Scientist: The target is the host attachment protein from Chromatiales: MPISWVLAADSSHAKILQADNRATPLVLVEEMEHPEARMKNADFYSDNAGRSFDSGGQGRHAMEPEVDAKSTEAQRFARTLCDRLRQAATDGRYDKLYVLAAPAFLGILRECLDDNVKGRIAGEVPKDVVRQTAEDIRKKLPDFL

The starting binder is: PHLIYDEDEPEDAIEYVDYLFRRYFRAKRYKFEYYRKNSKINDKEFEYYLALYRRLLRLREERLARNQ

The two are predicted to dock like this:
């Protein structure tokens, strides 16, 4: 009987839920917060836009923004979640993983997940549902986990 | 890898896969073949997300055609 874990997360909040078999309701295992993701950004201007006079004014030569404090805090929170999932996998706490997160944060999570945790991923849902009930989160997942 | 999405509203899934291409394939001067050689994403994942992206764009196109 495979044990499924479900991570529902955004850049500041996460829930880990468990289903003991393929059709059971989700039960909350752990809830985590990262309030630093809501901190005010310091003003930061990275302006190395040497203008090039490109043909046709194609897109503005957009400055590539440097990582700001919000993006850095989101990456820190993602590493915390990835470490938790890695450790739980090593401890045999789950066999399958479902991940639900807003598109950008889901991408950040994938950057820090190791191959063992990635190999357990059975589903990804690119939606921020962390504030929904366990029942509503369960409805976003397949009928058989 | 199994992306779960609403076939009638594929926009979030498109955003996610588009993000992955931008993030995982930072040396973006050339086509997917160059990215694949220099990416940490393995070939199976790359092919999965590429095929998925094409399917998602097709689903969006079909929905827009129905709304005419």
């Amino acid at each position: 009987m495979p044990i499924s874990w479900v991570l529902a997360a955004d850049s500041s909040h996460a829930k880990i839920l468990q289903a003991d078999n393929r059709a059971t309701p989700l039960v909350l295992v752990e809830e985590m917060e990262h309030p630093e993701a809501r901190m005010k950004n310091a003003d930061f201007y990275s302006d190395n836009a040497g203008r090039s006079f490109d043909s046709g004014g194609q897109g503005r030569h957009a400055m590539e923004p440097e990582v700001d404090a919000k993006s850095t805090e989101a990456q820190r929170f993602a590493r915390t979640l990835c470490d938790r999932l890695r450790q739980a996998a090593t401890d045999g706490r789950y066999d399958k993983l479902y991940v639900l997160a807003a598109p950008a944060f889901l991408g950040i999570l994938r950057e820090c997940l190791d191959d063992n945790v990635k190999g357990r991923i059975a589903g990804e849902v690119p939606k921020d549902v962390v504030r929904q009930t366990a029942e509503d989160i369960r409805k976003k997942l397949p009928d058989f986990l | 890898p199994h992306l779960i999405y609403d076939e009638d509203e594929p926009e979030d899934a498109i955003e996610y896969v588009d993000y992955l291409f931008r993030r995982y394939f930072r040396a973006k001067r050339y086509k997917f073949e160059y990215y694949r050689k220099n990416s940490k994403i393995n070939d199976k994942e790359f092919e999965y997300y590429l095929a998925l992206y094409r399917r998602l764009l097709r689903l969006r196109e079909e929905r827009l055609a129905r709304n005419q």

Colleague: Every structure and outcome here is computed, and none is measured.

Scientist: Would you expect Leu52Glu to help this binder engage the target?

Colleague: Yes, it should help, and this design becomes the parent. Neither residue holds a target contact from this position in the binder's third helix. Binder Lys40 gains contact with target Glu111 while binder Leu20 leaves target Arg110, but that doesn't clearly explain the gain.

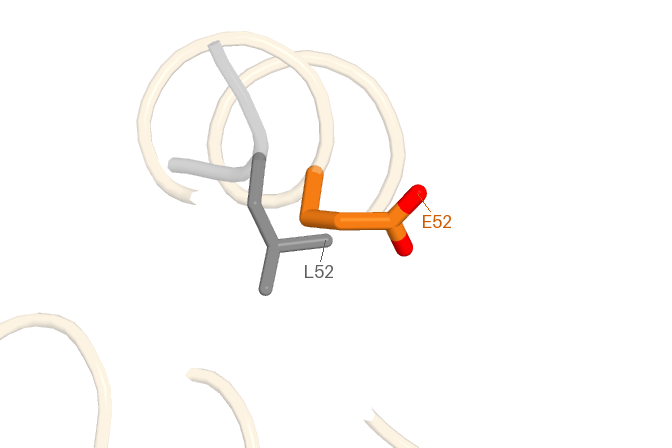
Leu52Glu is shown with the old side chain gray and the new orange, with no target residues, otherwise blue, near enough to draw. Here and below, any dashes link polar atoms that lie close in one sampled model; the text follows the consensus of the predictions, so the two can differ.

Scientist: Asp12Glu: keep or toss?

Colleague: Either; predicted binding is about the same, so the parent stays. Both acids in this first-helix position touch target Pro103 and form a salt bridge with target Lys127, so the extra length seems tolerated.

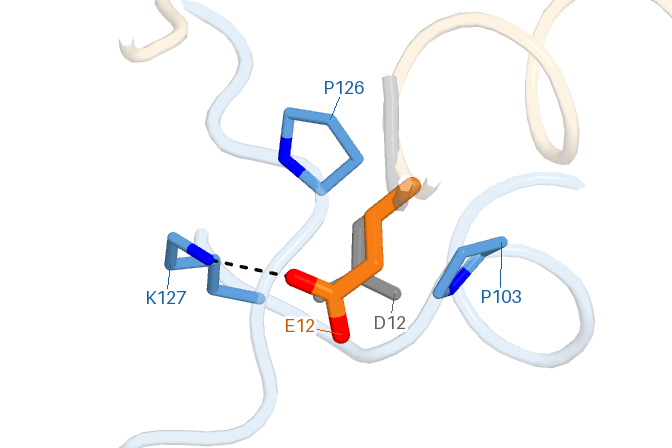
Asp12Glu is shown with target Pro103, Pro126 and Lys127.

Scientist: Is Ile4Glu a good idea or a bad one?

Colleague: A bad one; predicted binding drops sharply. In the binder's opening loop, Ile4 rests against target Gly123, Val125 and Pro142. Glutamate keeps the backbone hydrogen bond to target Glu124 but touches only Val125 of that patch, which probably prefers a nonpolar side chain.

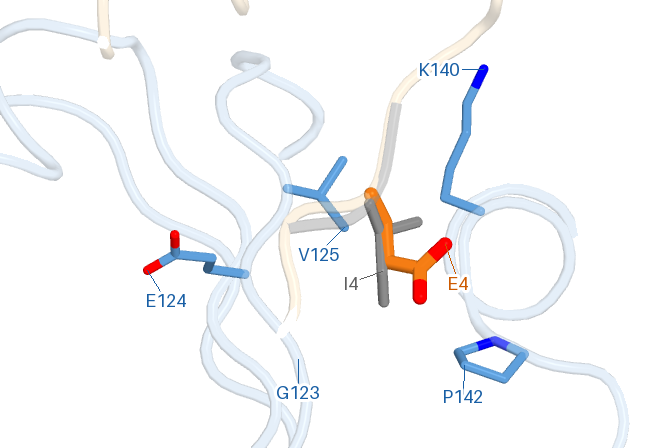
Ile4Glu is shown with target Gly123, Glu124, Val125 and Pro142.

Scientist: Is binding preserved in the Ala13Ile design?

Colleague: No, it's predicted to be greatly reduced. Ala13, in the binder's first helix, only grazes target Pro126, whereas isoleucine presses against it. The branched side chain may be too bulky for that gap.

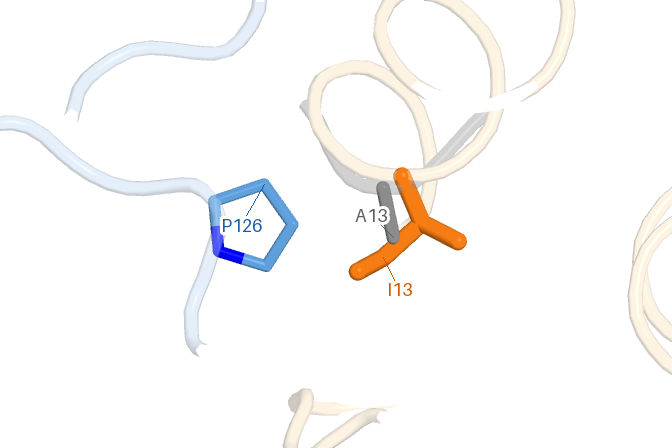
Ala13Ile is shown beside target Pro126.

Scientist: Does Tyr49Leu improve complementarity at the interface?

Colleague: No, modelled binding worsens. From the binder's third helix, Tyr49 leans on target Glu124 and hydrogen-bonds to it. Leucine, shorter and without a hydroxyl, makes no lasting target contact.

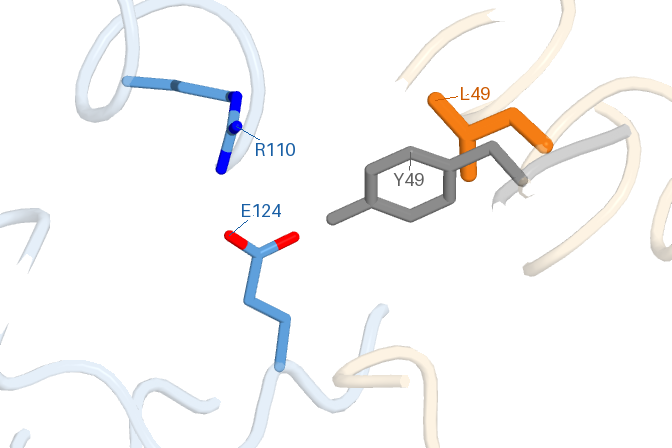
Tyr49Leu is shown with target Arg110 and Glu124.

Scientist: Is the Asp12Trp design predicted to bind more strongly?

Colleague: No, it's predicted to bind more weakly. Tryptophan touches target Pro103 and Lys127 but cannot form the salt bridge. Since glutamate is tolerated here, the negative charge probably matters.

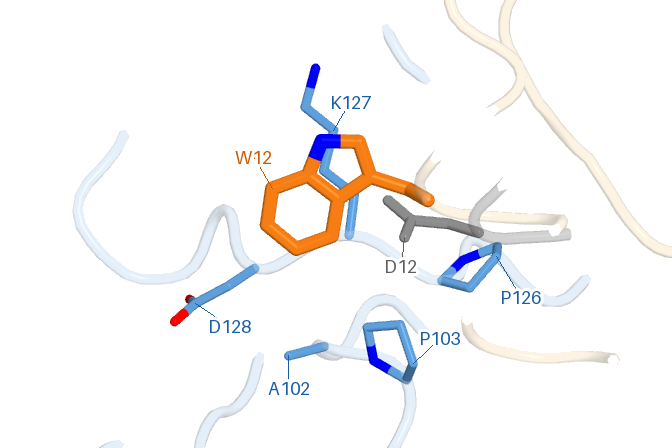
Asp12Trp is shown with target Pro103, Lys127 and their neighbors.

Scientist: Would you expect Leu3Lys to help engagement?

Colleague: No, it should hinder it severely. Leu3, in the binder's opening loop, lies against target Glu124 and Pro126. With lysine, the binder cannot be placed reliably, so lost nonpolar packing is only a plausible explanation.

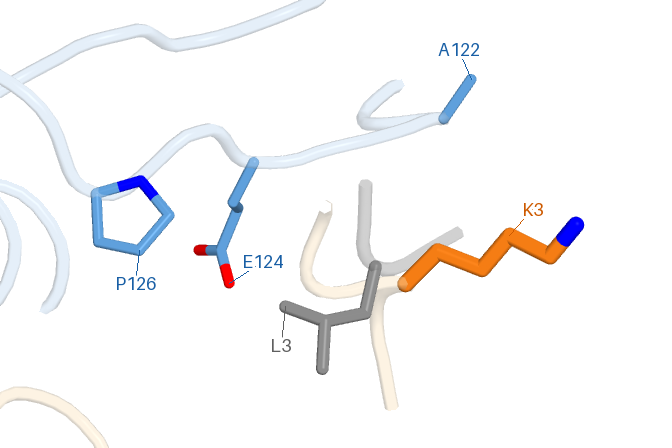
Leu3Lys is shown with target Ala122, Glu124 and Pro126.

Scientist: Tyr49Asn: keep or toss?

Colleague: Toss; computed binding worsens. Asparagine loses tyrosine's hold on target Glu124 and finds no steady replacement. It can form hydrogen bonds, but is probably too short to make this one.

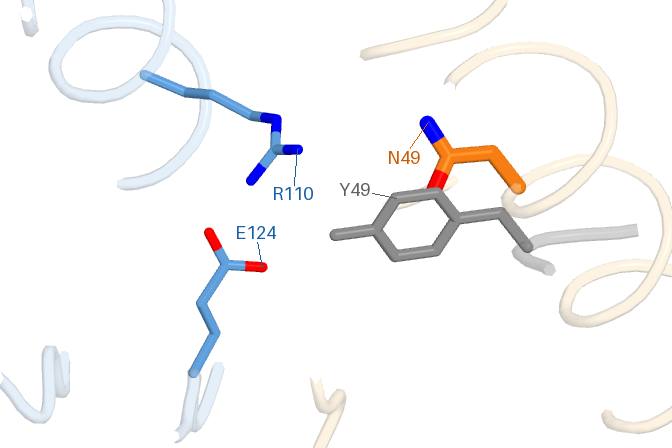
Tyr49Asn is shown with target Arg110 and Glu124.

Scientist: And His2Tyr, good idea or bad?

Colleague: Good; predicted affinity rises, making this the new parent. Histidine, in the binder's opening loop, offers just a backbone hydrogen bond to target Glu124. Tyrosine keeps it, adds hydrogen bonds to target Arg110 and Glu124, and settles against target Ile121 and Glu124.

Changes elsewhere may contribute: binder Leu20 returns to target Arg110, and binder Tyr24 reaches target Glu111 and Lys118, although binder Lys40 loses its contact.

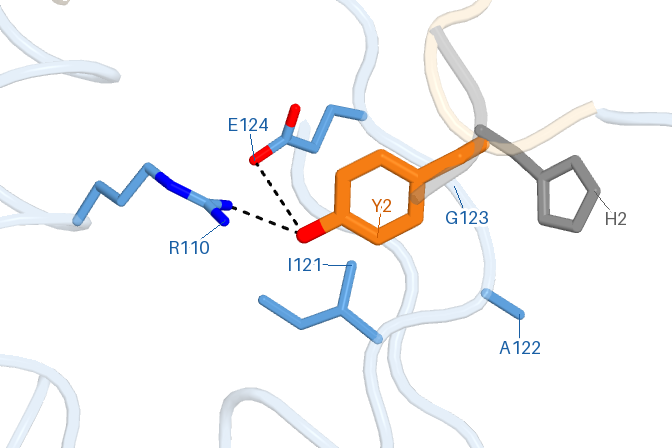
His2Tyr is shown with target Arg110, Ile121 and Glu124.

Scientist: Is binding preserved with Tyr2Phe?

Colleague: Yes, it's predicted to be essentially preserved, and the parent keeps tyrosine. Phenylalanine loses the side-chain hydrogen bonds but retains the backbone one and touches target Ile121, Ala122 and Glu124. The ring may therefore matter more than the hydroxyl, though a new hydrogen bond from binder Tyr19 to target Glu111 could be compensating.

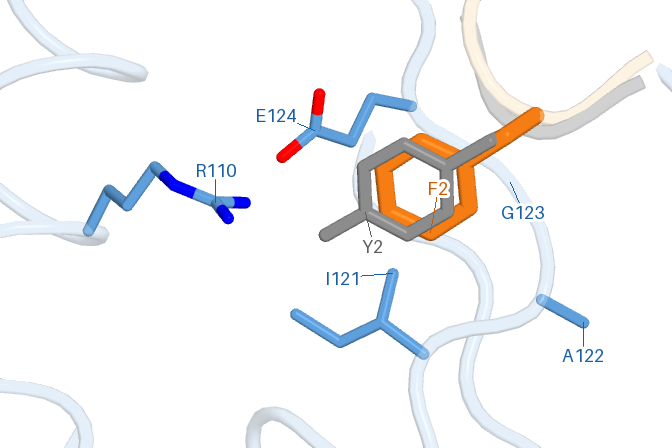
Tyr2Phe is shown with target Arg110, Ile121, Ala122 and Glu124.

Scientist: Does Tyr49Glu improve complementarity?

Colleague: No, modelled binding becomes much worse. In this parent, binder Tyr49 hydrogen-bonds to both target Arg110 and Glu124. Glutamate holds neither, perhaps because it is shorter and repelled by Glu124. Binder Tyr2 also loses its bond to Arg110, and binder Tyr24 loses its target contacts.

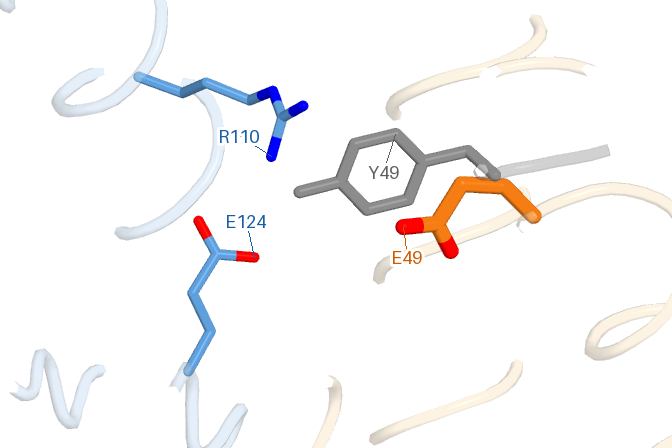
Tyr49Glu is shown with target Arg110 and Glu124.

Scientist: Is the Tyr24Gln design predicted to bind more strongly?

Colleague: No, it appears comparable, so the parent stays. Tyr24, in the binder's first helix, touches target Glu111 and hydrogen-bonds to target Lys118. Glutamine instead lies against target Arg110 and Glu111, suggesting that hydrogen bond is dispensable.

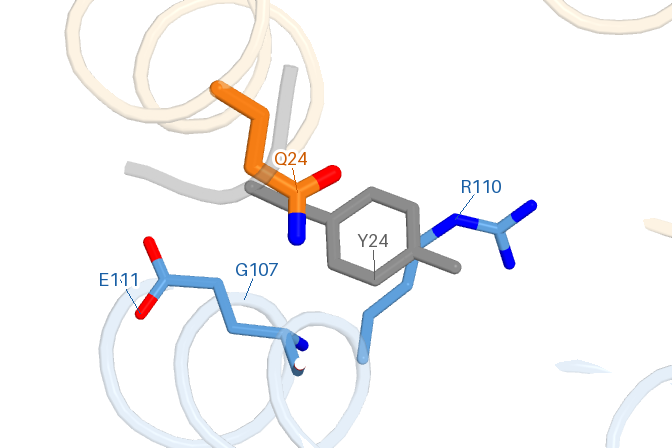
Tyr24Gln is shown with target Gly107, Arg110 and Glu111, the old binder overlaid on the new pose.

Scientist: Would you expect Tyr49Arg to help?

Colleague: No, it should hinder engagement. Arginine trades tyrosine's hydrogen bonds for a salt bridge with target Glu124, but brings its positive charge close to target Arg110. A long, neutral side chain seems to suit this oppositely charged pair better than either charge does.

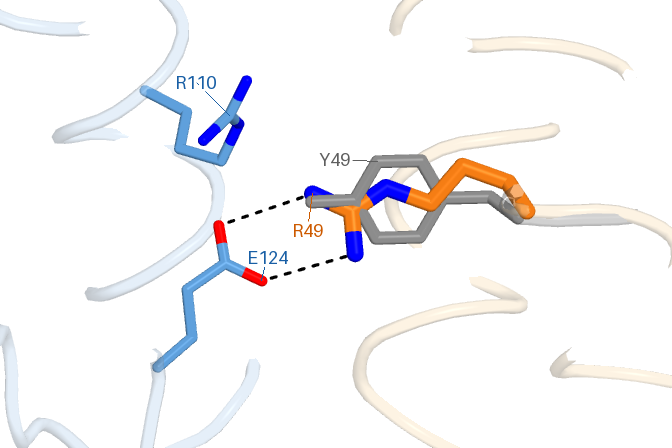
Tyr49Arg is shown with target Arg110 and Glu124, the old binder overlaid on the new pose.

Scientist: Leu3Ser: keep or toss?

Colleague: Toss; predicted binding falls steeply. Leucine covers target Pro126 in the parent, while the serine design's placement is too uncertain to read contacts from. Together with the lysine result, this suggests the position needs a hydrophobic side chain.

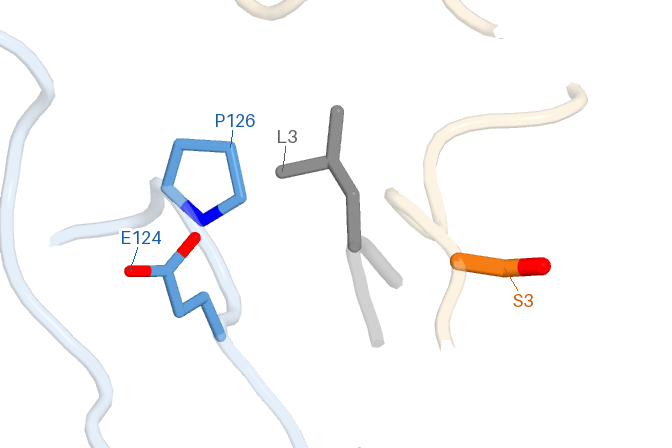
Leu3Ser is shown with target Glu124 and Pro126, the variant overlaid on the parent's pose.

Scientist: Tyr16Asp: good idea or bad?

Colleague: Bad; expected binding drops greatly. From the binder's first helix, Tyr16 nestles among target Pro103, Leu106, Gly107, Glu124 and Pro126, and hydrogen-bonds to Glu124. No dependable arrangement emerges with aspartate. Presumably a small acid cannot fill that largely nonpolar site and is repelled by Glu124.

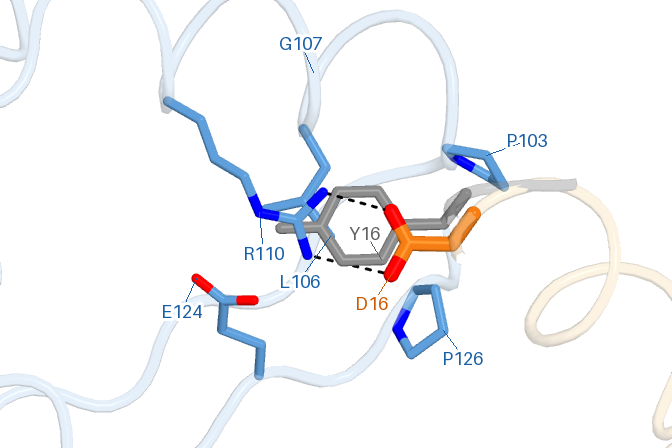
Tyr16Asp is shown with target Pro103, Leu106, Gly107, Glu124 and Pro126.

Scientist: Is binding preserved with Lys40Pro?

Colleague: It's predicted to be preserved and improved, so this becomes the parent. Lys40, in a binder loop, has no stable target contact before the swap. Proline sits against target Arg110 and Glu111, and its backbone hydrogen-bonds to target Arg110 and Lys118. Its rigid ring may shape the loop favorably, outweighing the contacts that binder Leu20 and Tyr24 lose.

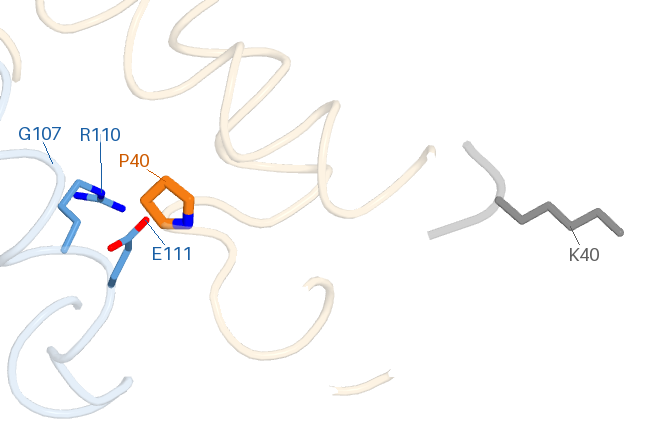
Lys40Pro is shown with target Gly107, Arg110 and Glu111, the old binder overlaid on the new pose.

Scientist: Which design is best overall?

Colleague: The one carrying Leu52Glu, His2Tyr and Lys40Pro. It is predicted to bind far better than the start, and its interface is modelled with confidence.

Its sequence is: PYLIYDEDEPEDAIEYVDYLFRRYFRAKRYKFEYYRKNSPINDKEFEYYLAEYRRLLRLREERLARNQ

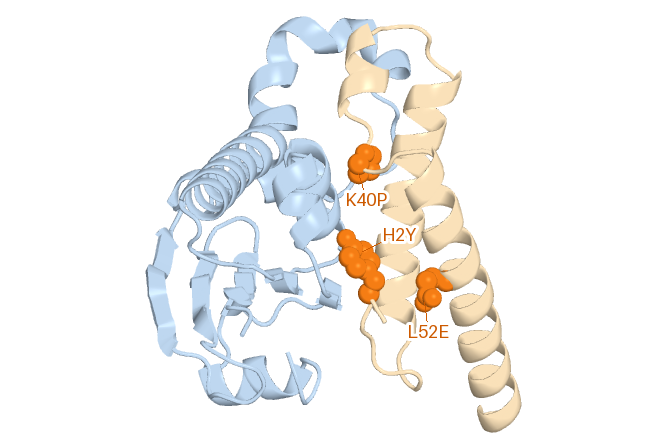
The final complex shows the target in pale blue and the binder in pale orange, with binder Tyr2, Pro40 and Glu52 as orange spheres.

Scientist: What does this target want from a binder?

Colleague: The predictions favor an opening loop whose backbone pairs with the target's strand at Glu124. That loop does best with tyrosine or phenylalanine at binder position 2, followed by hydrophobic Leu3 and Ile4.

In the binder's first helix, they favor an acid at position 12 for target Lys127, a small residue at 13, and Tyr16 filling the site between the target's helix and strand. Around target Arg110, they favor binder Tyr49 bridging to target Glu124, and a loop proline at binder position 40. Binder Glu52 also helps, for unclear reasons.

They argue against polar or charged replacements at binder positions 3 and 4, losing the acid at 12, bulk at 13, a small acid at 16, and shorter or charged side chains at 49.